# Fitting a helical minibinder to a bacterial UPF0225 protein

A site built from strands, loops and nearby helices poses a mixed chemical problem. Its aromatic rings and prolines offer nonpolar surface, but they lie among polar and acidic groups that are costly to strip of water. The target here, the bacterial UPF0225 protein HMPREF0975_02216, presents such a site to a 90-residue minibinder. All structures and binding effects are computed predictions, not measurements.

Target sequence: MASRQAGRWEQSGSPVRAAGVRGTDPCPCGTGRAYAQCCEPFHDGAPAPTAEALMRSRYTAFVVGDEDYLFRTWHPRTRPEGPYCHPGTQWTGLSVDETVDGGVQDETGVVEFTASYRTGDGRGAVVADTLHERSRFTRRAGRWLYLDAVE

Starting binder: GRSYEERMAVRFATLMVKVLRGEKLSEFDKFEFVQFYREMSPEDAVRIYLRLAREGRLSGPPLSREELEAGARALRKAIEELLREAARRR

Structure prediction before any mutation:
């Protein structure tokens, strides 16, 4: 399978940014498995079995720029209009800090995570930072969806 | 449809009004504000938004110029504070 490209778009006079993840690459979500054996099946339509699996697959979608996947897995009640992916941001890691419920037989779940990233500071330098969130998930018609942040 | 730049401007303008109205910001909203600010000035977002409004290319009733300009000022102040906080954490 050809690698997926992150958030590639072209604008008049603007740089094009892209990031690709091949199926044989380590999955960006940090499970230690190859992308093809981790998040790629979910991006291709398989339902994530748990809230954690969904959250990891959404993180990987941010990495590869899969806006459609982010849209499809966002609860319609809380989903903002796109875009969701930011070409100036490079996601560099994910740590899942805690889960509450969200198992294969549950209808709701919470995943607390820390995602690391690098971004430009507007002056030509690169800064590194983290995003920490407790995220709520709910199952709708057999599929996990991201609902919103706690607090 | 709309280009990435145009979609970004609409999203950014929407967030400006959220700040103006005092709506609660998630940690992801705060992250997004900083990324948009680094990619596009609030003033450019307002200019693009208003052009799309004149062209009938917005999906709902357009925000007023006055509201957008007030939101841009509110957002600029809020983002400068967030950027100072992020720099201190480094």
């Amino acid at each position: 399978m050809a690698s997926r490209q992150a958030g590639r778009w072209e604008q008049s006079g603007s740089p094009v940014r892209a990031a690709g993840v091949r199926g044989t690459d380590p999955c960006p979500c940090g499970t230690g498995r190859a992308y093809a054996q981790c998040c790629e099946p979910f991006h291709d339509g398989a339902p994530a079995p748990t809230a954690e699996a969904l959250m990891r697959s959404r993180y990987t979608a941010f990495v590869v720029g899969d806006e459609d996947y982010l849209f499809r897995t966002w609860h319609p009640r809380t989903r903002p209009e796109g875009p969701y992916c930011h070409p100036g941001t490079q996601w560099t890691g994910l740590s899942v800090d805690e889960t509450v419920d969200g198992g294969v037989q549950d209808e709701t779940g919470v995943v607390e995570f820390t995602a690391s990233y690098r971004t430009g500071d507007g002056r030509g330098a690169v800064v590194a930072d983290t995003l920490h969130e407790r995220s709520r998930f709910t199952r709708r018609a057999g599929r996990w969806l991201y609902l919103d942040a706690v607090e | 449809g709309r280009s990435y730049e145009e979609r970004m401007a609409v999203r950014f303008a929407t967030l400006m009004v959220k700040v103006l109205r005092g709506e609660k910001l998630s940690e992801f909203d705060k992250f997004e504000f900083v990324q948009f600010y680094r990619e596009m000035s609030p003033e450019d977002a307002v200019r693009i938004y208003l052009r799309l409004a004149r062209e009938g290319r917005l999906s709902g009733p357009p925000l007023s110029r006055e509201e957008l300009e007030a939101g841009a000022r509110a957002l600029r102040k809020a983002i400068e504070e967030l950027l100072r906080e992020a720099a201190r954490r480094r």

Each round makes substitutions in the template, meaning the best design so far. Initially, binder helix 2 lies against target Phe62, His86, Thr89, Trp91 and Tyr117, while helix 1 meets target Pro80, Pro83 and Pro87.

## Helix 2 and the outlying surface

Round 1 introduces E69Y in helix 4, and the predicted interaction is essentially undisturbed. Neither glutamate nor tyrosine makes lasting contact with the target, so the ring presumably has nothing to bind. The template is unchanged.

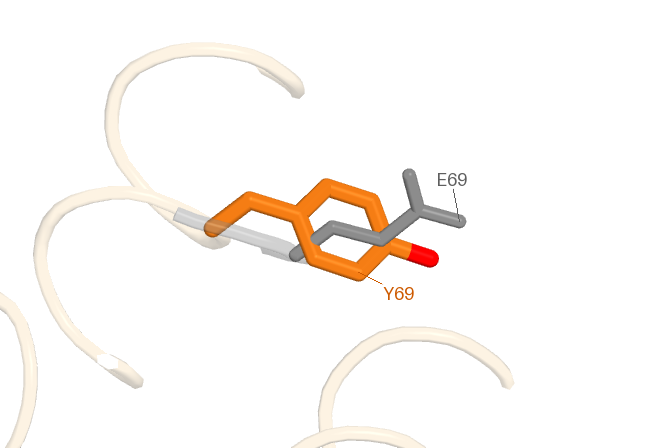
E69Y is shown with the old side chain gray and the new one orange; target residues, blue in other close-ups, are too distant to appear. These views use one predicted model apiece and draw its polar contacts as dashes; a bond that most other predictions lack is treated as absent in the text.

Under E27R, in round 2, the interface is expected to become weaker. Binder Glu27, at the start of helix 2, only grazes target strand residues Leu131, His132 and Glu133. Arginine might seem suited to an acidic neighbor, but the variant cannot be placed reliably, leaving the cause unclear. It is dropped.

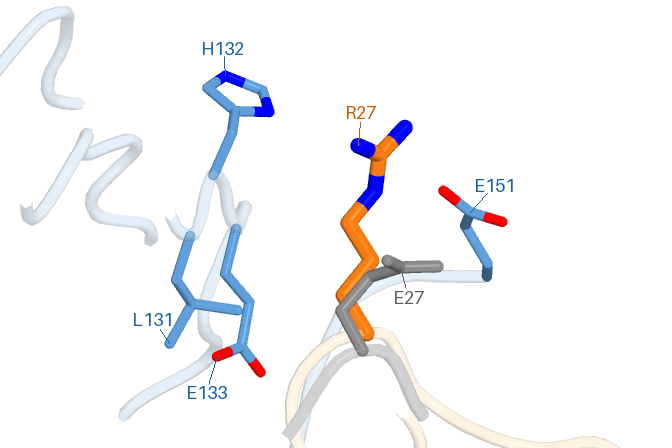
E27R is shown with target Leu131, His132, Glu133 and Glu151.

The round 3 binder, with Q35D and R90I, is predicted to bind far less avidly than the template. Binder Gln35, in helix 2, rests against target His86 and hydrogen-bonds to Thr89 and Thr119, while the binder's terminal Arg90 lies on target Val127. The variant has no dependable pose and is discarded. The shorter, charged aspartate may serve the threonines poorly, but the two substitutions cannot be separated here.

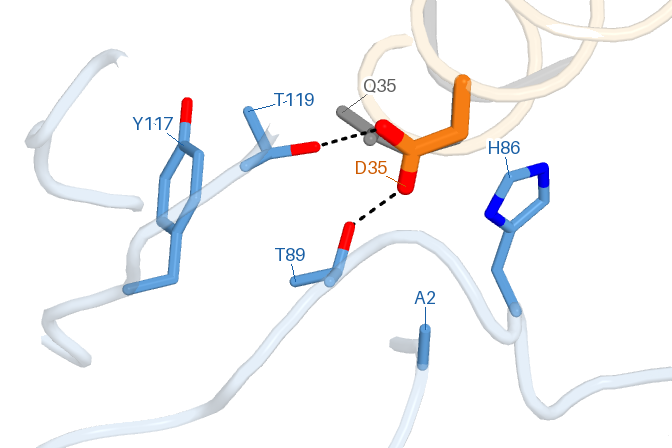
Q35D is shown with target His86, Thr89, Tyr117 and Thr119.

For the E39N variant of round 4, predicted affinity stays about level. Binder Glu39, in helix 2, skims target His86, Pro87 and Gly88, whereas asparagine holds no steady contact. So marginal a contact appears dispensable, and the template stands.

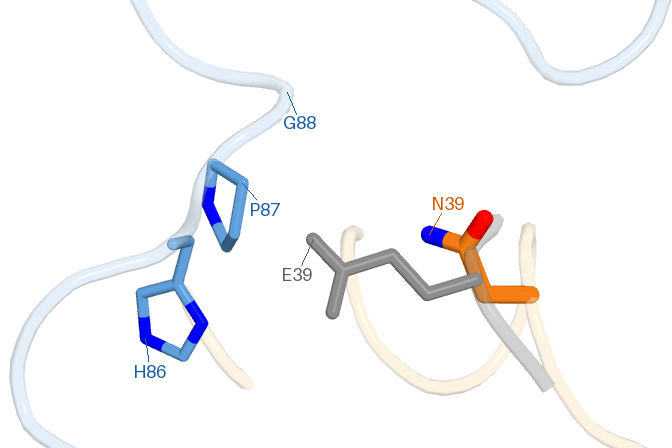
E39N is shown with target His86, Pro87 and Gly88.

Round 5 tests E5Y, with no appreciable change in predicted affinity. This helix 1 position engages the target with neither side chain. Binder Arg7 gains packing against target Pro83, as it does in rounds 1 and 4, without evident benefit. Glu5 stays in the template.

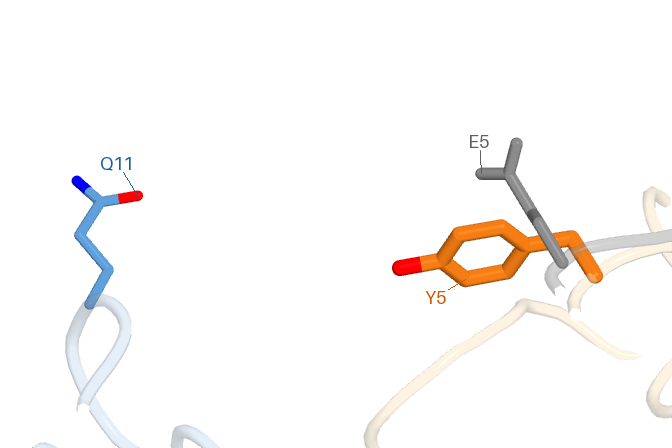
E5Y is shown with target Gln11.

Due to E27P, in round 6, the modelled interaction is greatly reinforced. Where glutamate only brushes the target strand, proline sits against Glu133. Binder Tyr4 gains a hydrogen bond to target His86, and binder Arg7 gains a salt bridge to target Glu67 and packing on Pro83. Some contacts lapse, including that of binder Lys24 with target Glu151.

Proline is well tolerated in a helix's first turn, where no backbone NH is needed for helical hydrogen bonding. Its compact, rigid ring plausibly seats this end of the helix better than the long, charged glutamate or arginine. This variant becomes the template.

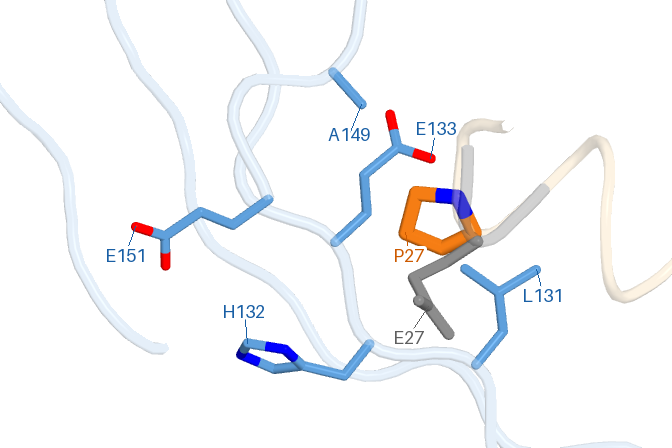
E27P is shown with target Leu131, His132, Glu133, Ala149 and Glu151.

## Along the target's proline-rich loop

Under E32S, in round 7, the predicted interface becomes neither stronger nor weaker. Binder Glu32, in helix 2, packs against and hydrogen-bonds to target His86, which serine scarcely reaches. New hydrogen bonds from binder Tyr4 and Arg11 to the target backbone at Cys85 and Pro83 may compensate. The template keeps Glu32.

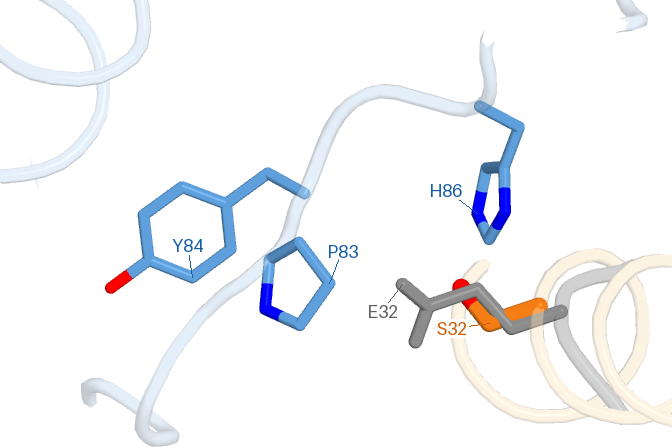
E32S is shown with target Pro83, Tyr84 and His86.

The binder with V10P, in round 8, is expected to bind less avidly and is set aside. Binder Val10 lightly touches target Glu81, and proline loses that contact. Binder Arg2 also loses its salt bridge to Glu81, and binder Tyr4 its hold on target Pro83 and His86. Proline here falls well inside helix 1, where it probably distorts the backbone.

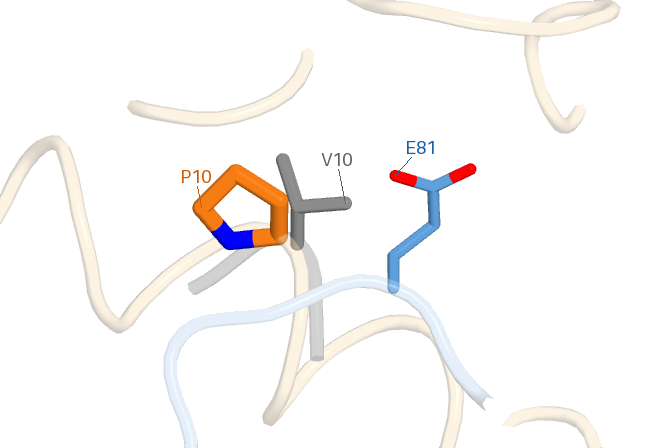
V10P is shown with target Glu81.

For the F36L variant of round 9, computed affinity falls. Both side chains reach from helix 2 to target His86, but the variant lacks the hydrogen bond from binder Tyr4 to that histidine. A flat aromatic ring may fit the imidazole better than branched leucine does. The template retains Phe36.

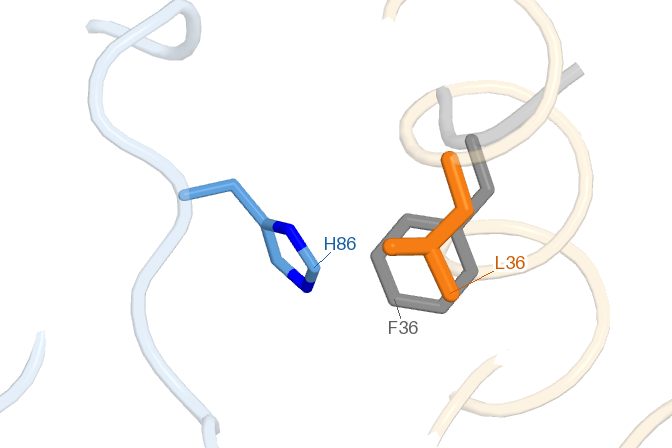
F36L is shown with target His86.

## Across the target's strands

Round 10 combines P27N and S59M, and the predicted outcome is a large loss of affinity. Binder Asn27 trades proline's packing on target Glu133 for a hydrogen bond to the His132 backbone. Binder loop position 59 only grazes target Glu81 with either side chain. The contacts that binder Tyr4 and Arg7 gained in round 6 disappear, which suggests that losing proline matters, although a contribution from methionine cannot be excluded. Neither substitution is kept.

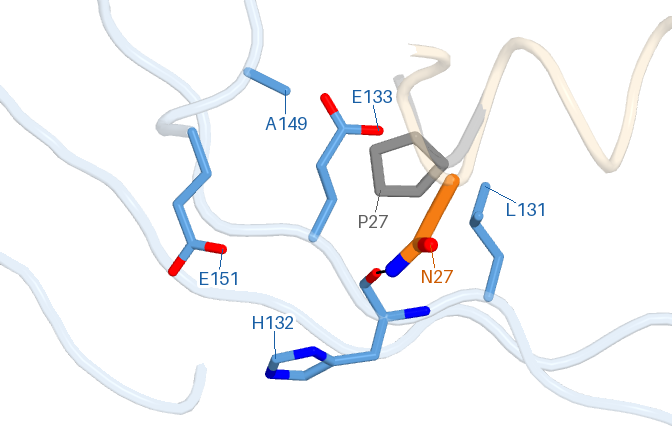
P27N is shown with target Leu131, His132, Glu133, Ala149 and Glu151.

Due to Q35E, in round 11, the predicted interaction is undermined. Glutamate preserves glutamine's packing and hydrogen bond with target Thr119 and even adds a bond to Thr89. The likely cost is partial burial of a negative charge, which would also fit the aspartate variant of round 3. An added hydrogen bond need not repay that cost, and the template keeps Gln35.

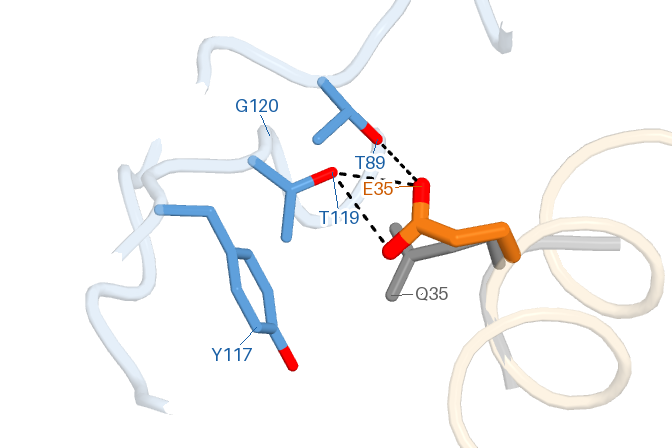
Q35E is shown with target Thr89, Tyr117, Thr119 and Gly120.

Under Q35H, in round 12, the modelled interface remains about as strong. Histidine gives up target Thr119 and leans on His86 instead. The position thus seems to accept another largely neutral polar side chain more readily than a carboxylate. The template is unchanged.

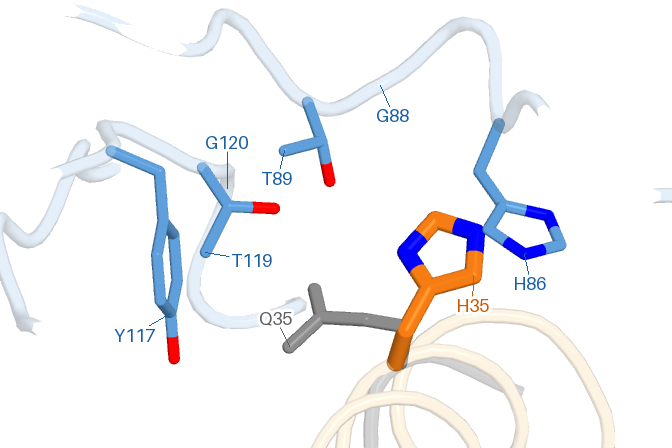
Q35H is shown with target His86, Thr89, Tyr117 and Thr119.

The binder with F31E, in round 13, is predicted to bind far less avidly. Binder Phe31, in helix 2, nestles among target Thr89, Trp91, Tyr117 and Leu131, whereas the variant yields no trustworthy pose. Glutamate presumably both removes the ring's packing and brings charge to a largely nonpolar patch. Phe31 is retained.

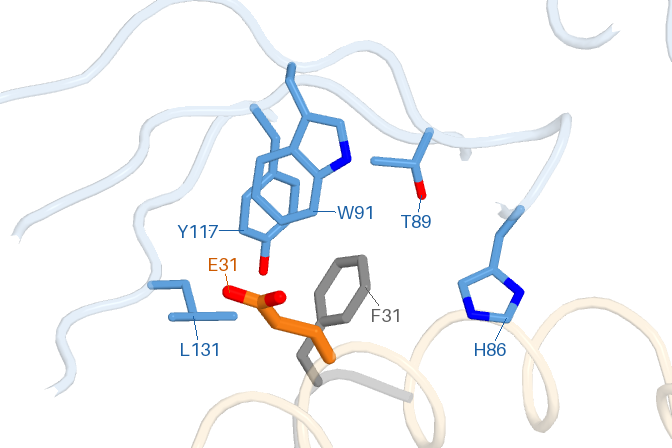
F31E is laid onto the template's pose beside target His86, Thr89, Trp91, Tyr117 and Leu131.

For the R90K variant of round 14, predicted affinity holds level. In this template the binder's terminal arginine only brushes target Val127, while lysine hydrogen-bonds to the backbone of target Ala128. A bond at a potentially mobile chain end may be worth little, and arginine stays.

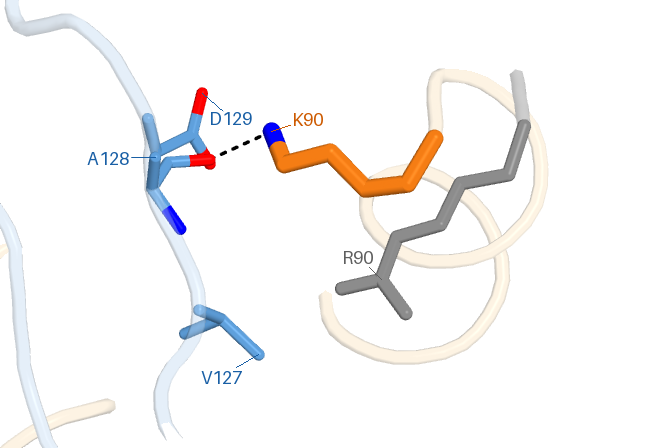
R90K is shown with target Val127, Ala128 and Asp129.

## The histidine contact and the supporting helices

Round 15 pairs M8A with E32Q, and the predicted outcome is a gain of affinity. Binder position 8, in helix 1, hardly meets target Pro83 as either methionine or alanine. Binder Gln32 keeps glutamate's packing and hydrogen bond with target His86 and adds a bond to the Pro83 backbone. Binder Phe28 also gains packing on target Tyr84, and binder Phe31 and Gln35 on target His86.

Unlike a carboxylate, an amide can donate a hydrogen bond to a backbone carbonyl. That offers a plausible explanation, but neither substitution is tested alone. Both enter the template.

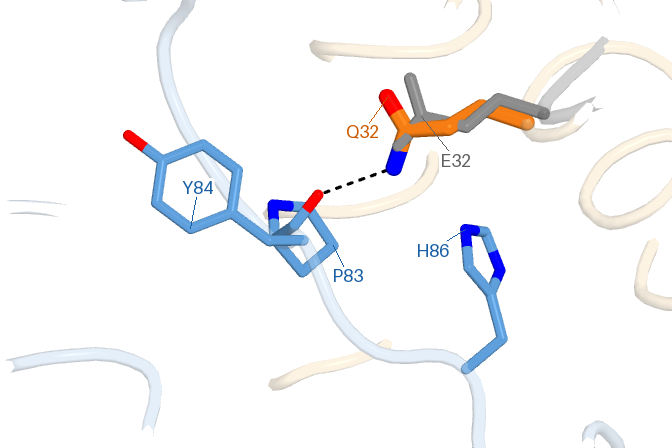
E32Q is shown with target Pro83, Tyr84 and His86.

Due to L75A, in round 16, the computed interaction is reinforced. Neither leucine nor alanine at this helix 4 position makes steady contact with the target, so contacts do not explain the gain. The substitution is carried forward.

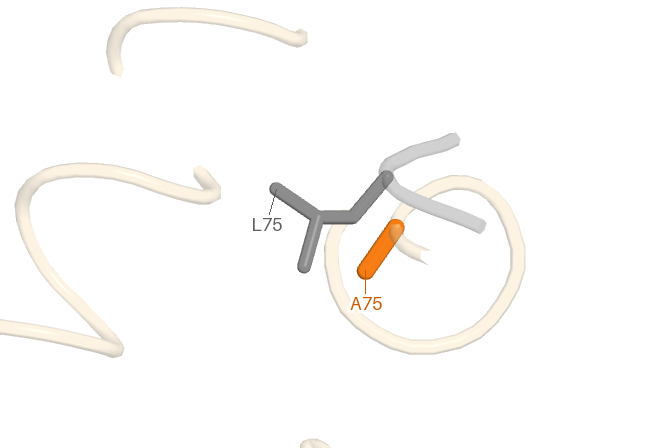
L75A is shown with no target residue near enough to draw.

## What the target asks of a binder

The best design carries M8A, E27P, E32Q and L75A, and its predicted binding is far better than that of the starting binder.

Final binder: GRSYEERAAVRFATLMVKVLRGEKLSPFDKFQFVQFYREMSPEDAVRIYLRLAREGRLSGPPLSREELEAGARAARKAIEELLREAARRR

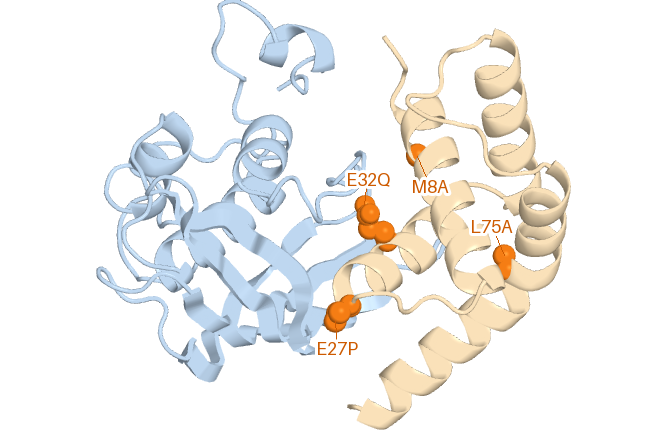
The final complex shows the target in pale blue and the binder in pale orange, with side chains that differ from the start as orange spheres.

The predictions favor an interface carried by binder helix 2. It begins with proline at 27 against target Glu133, and presents aromatic rings at 31, against target Trp91 and Tyr117, and at 36, against target Pro83 and His86. Position 35 suits glutamine or histidine. Glutamine at 32, bonded to the target loop, is favored together with alanine at 8, and alanine is preferred to leucine at 75.

Other binder contacts appear in the final model but are untested by substitution. Phe28 meets target Phe62, Trp74 and Tyr84, while in helix 1 Tyr4 bonds to target His86 and Arg7 pairs with target Glu67.

The predictions disfavor a carboxylate at binder position 31 or 35, arginine at 27, leucine at 36, and proline within helix 1 at position 10.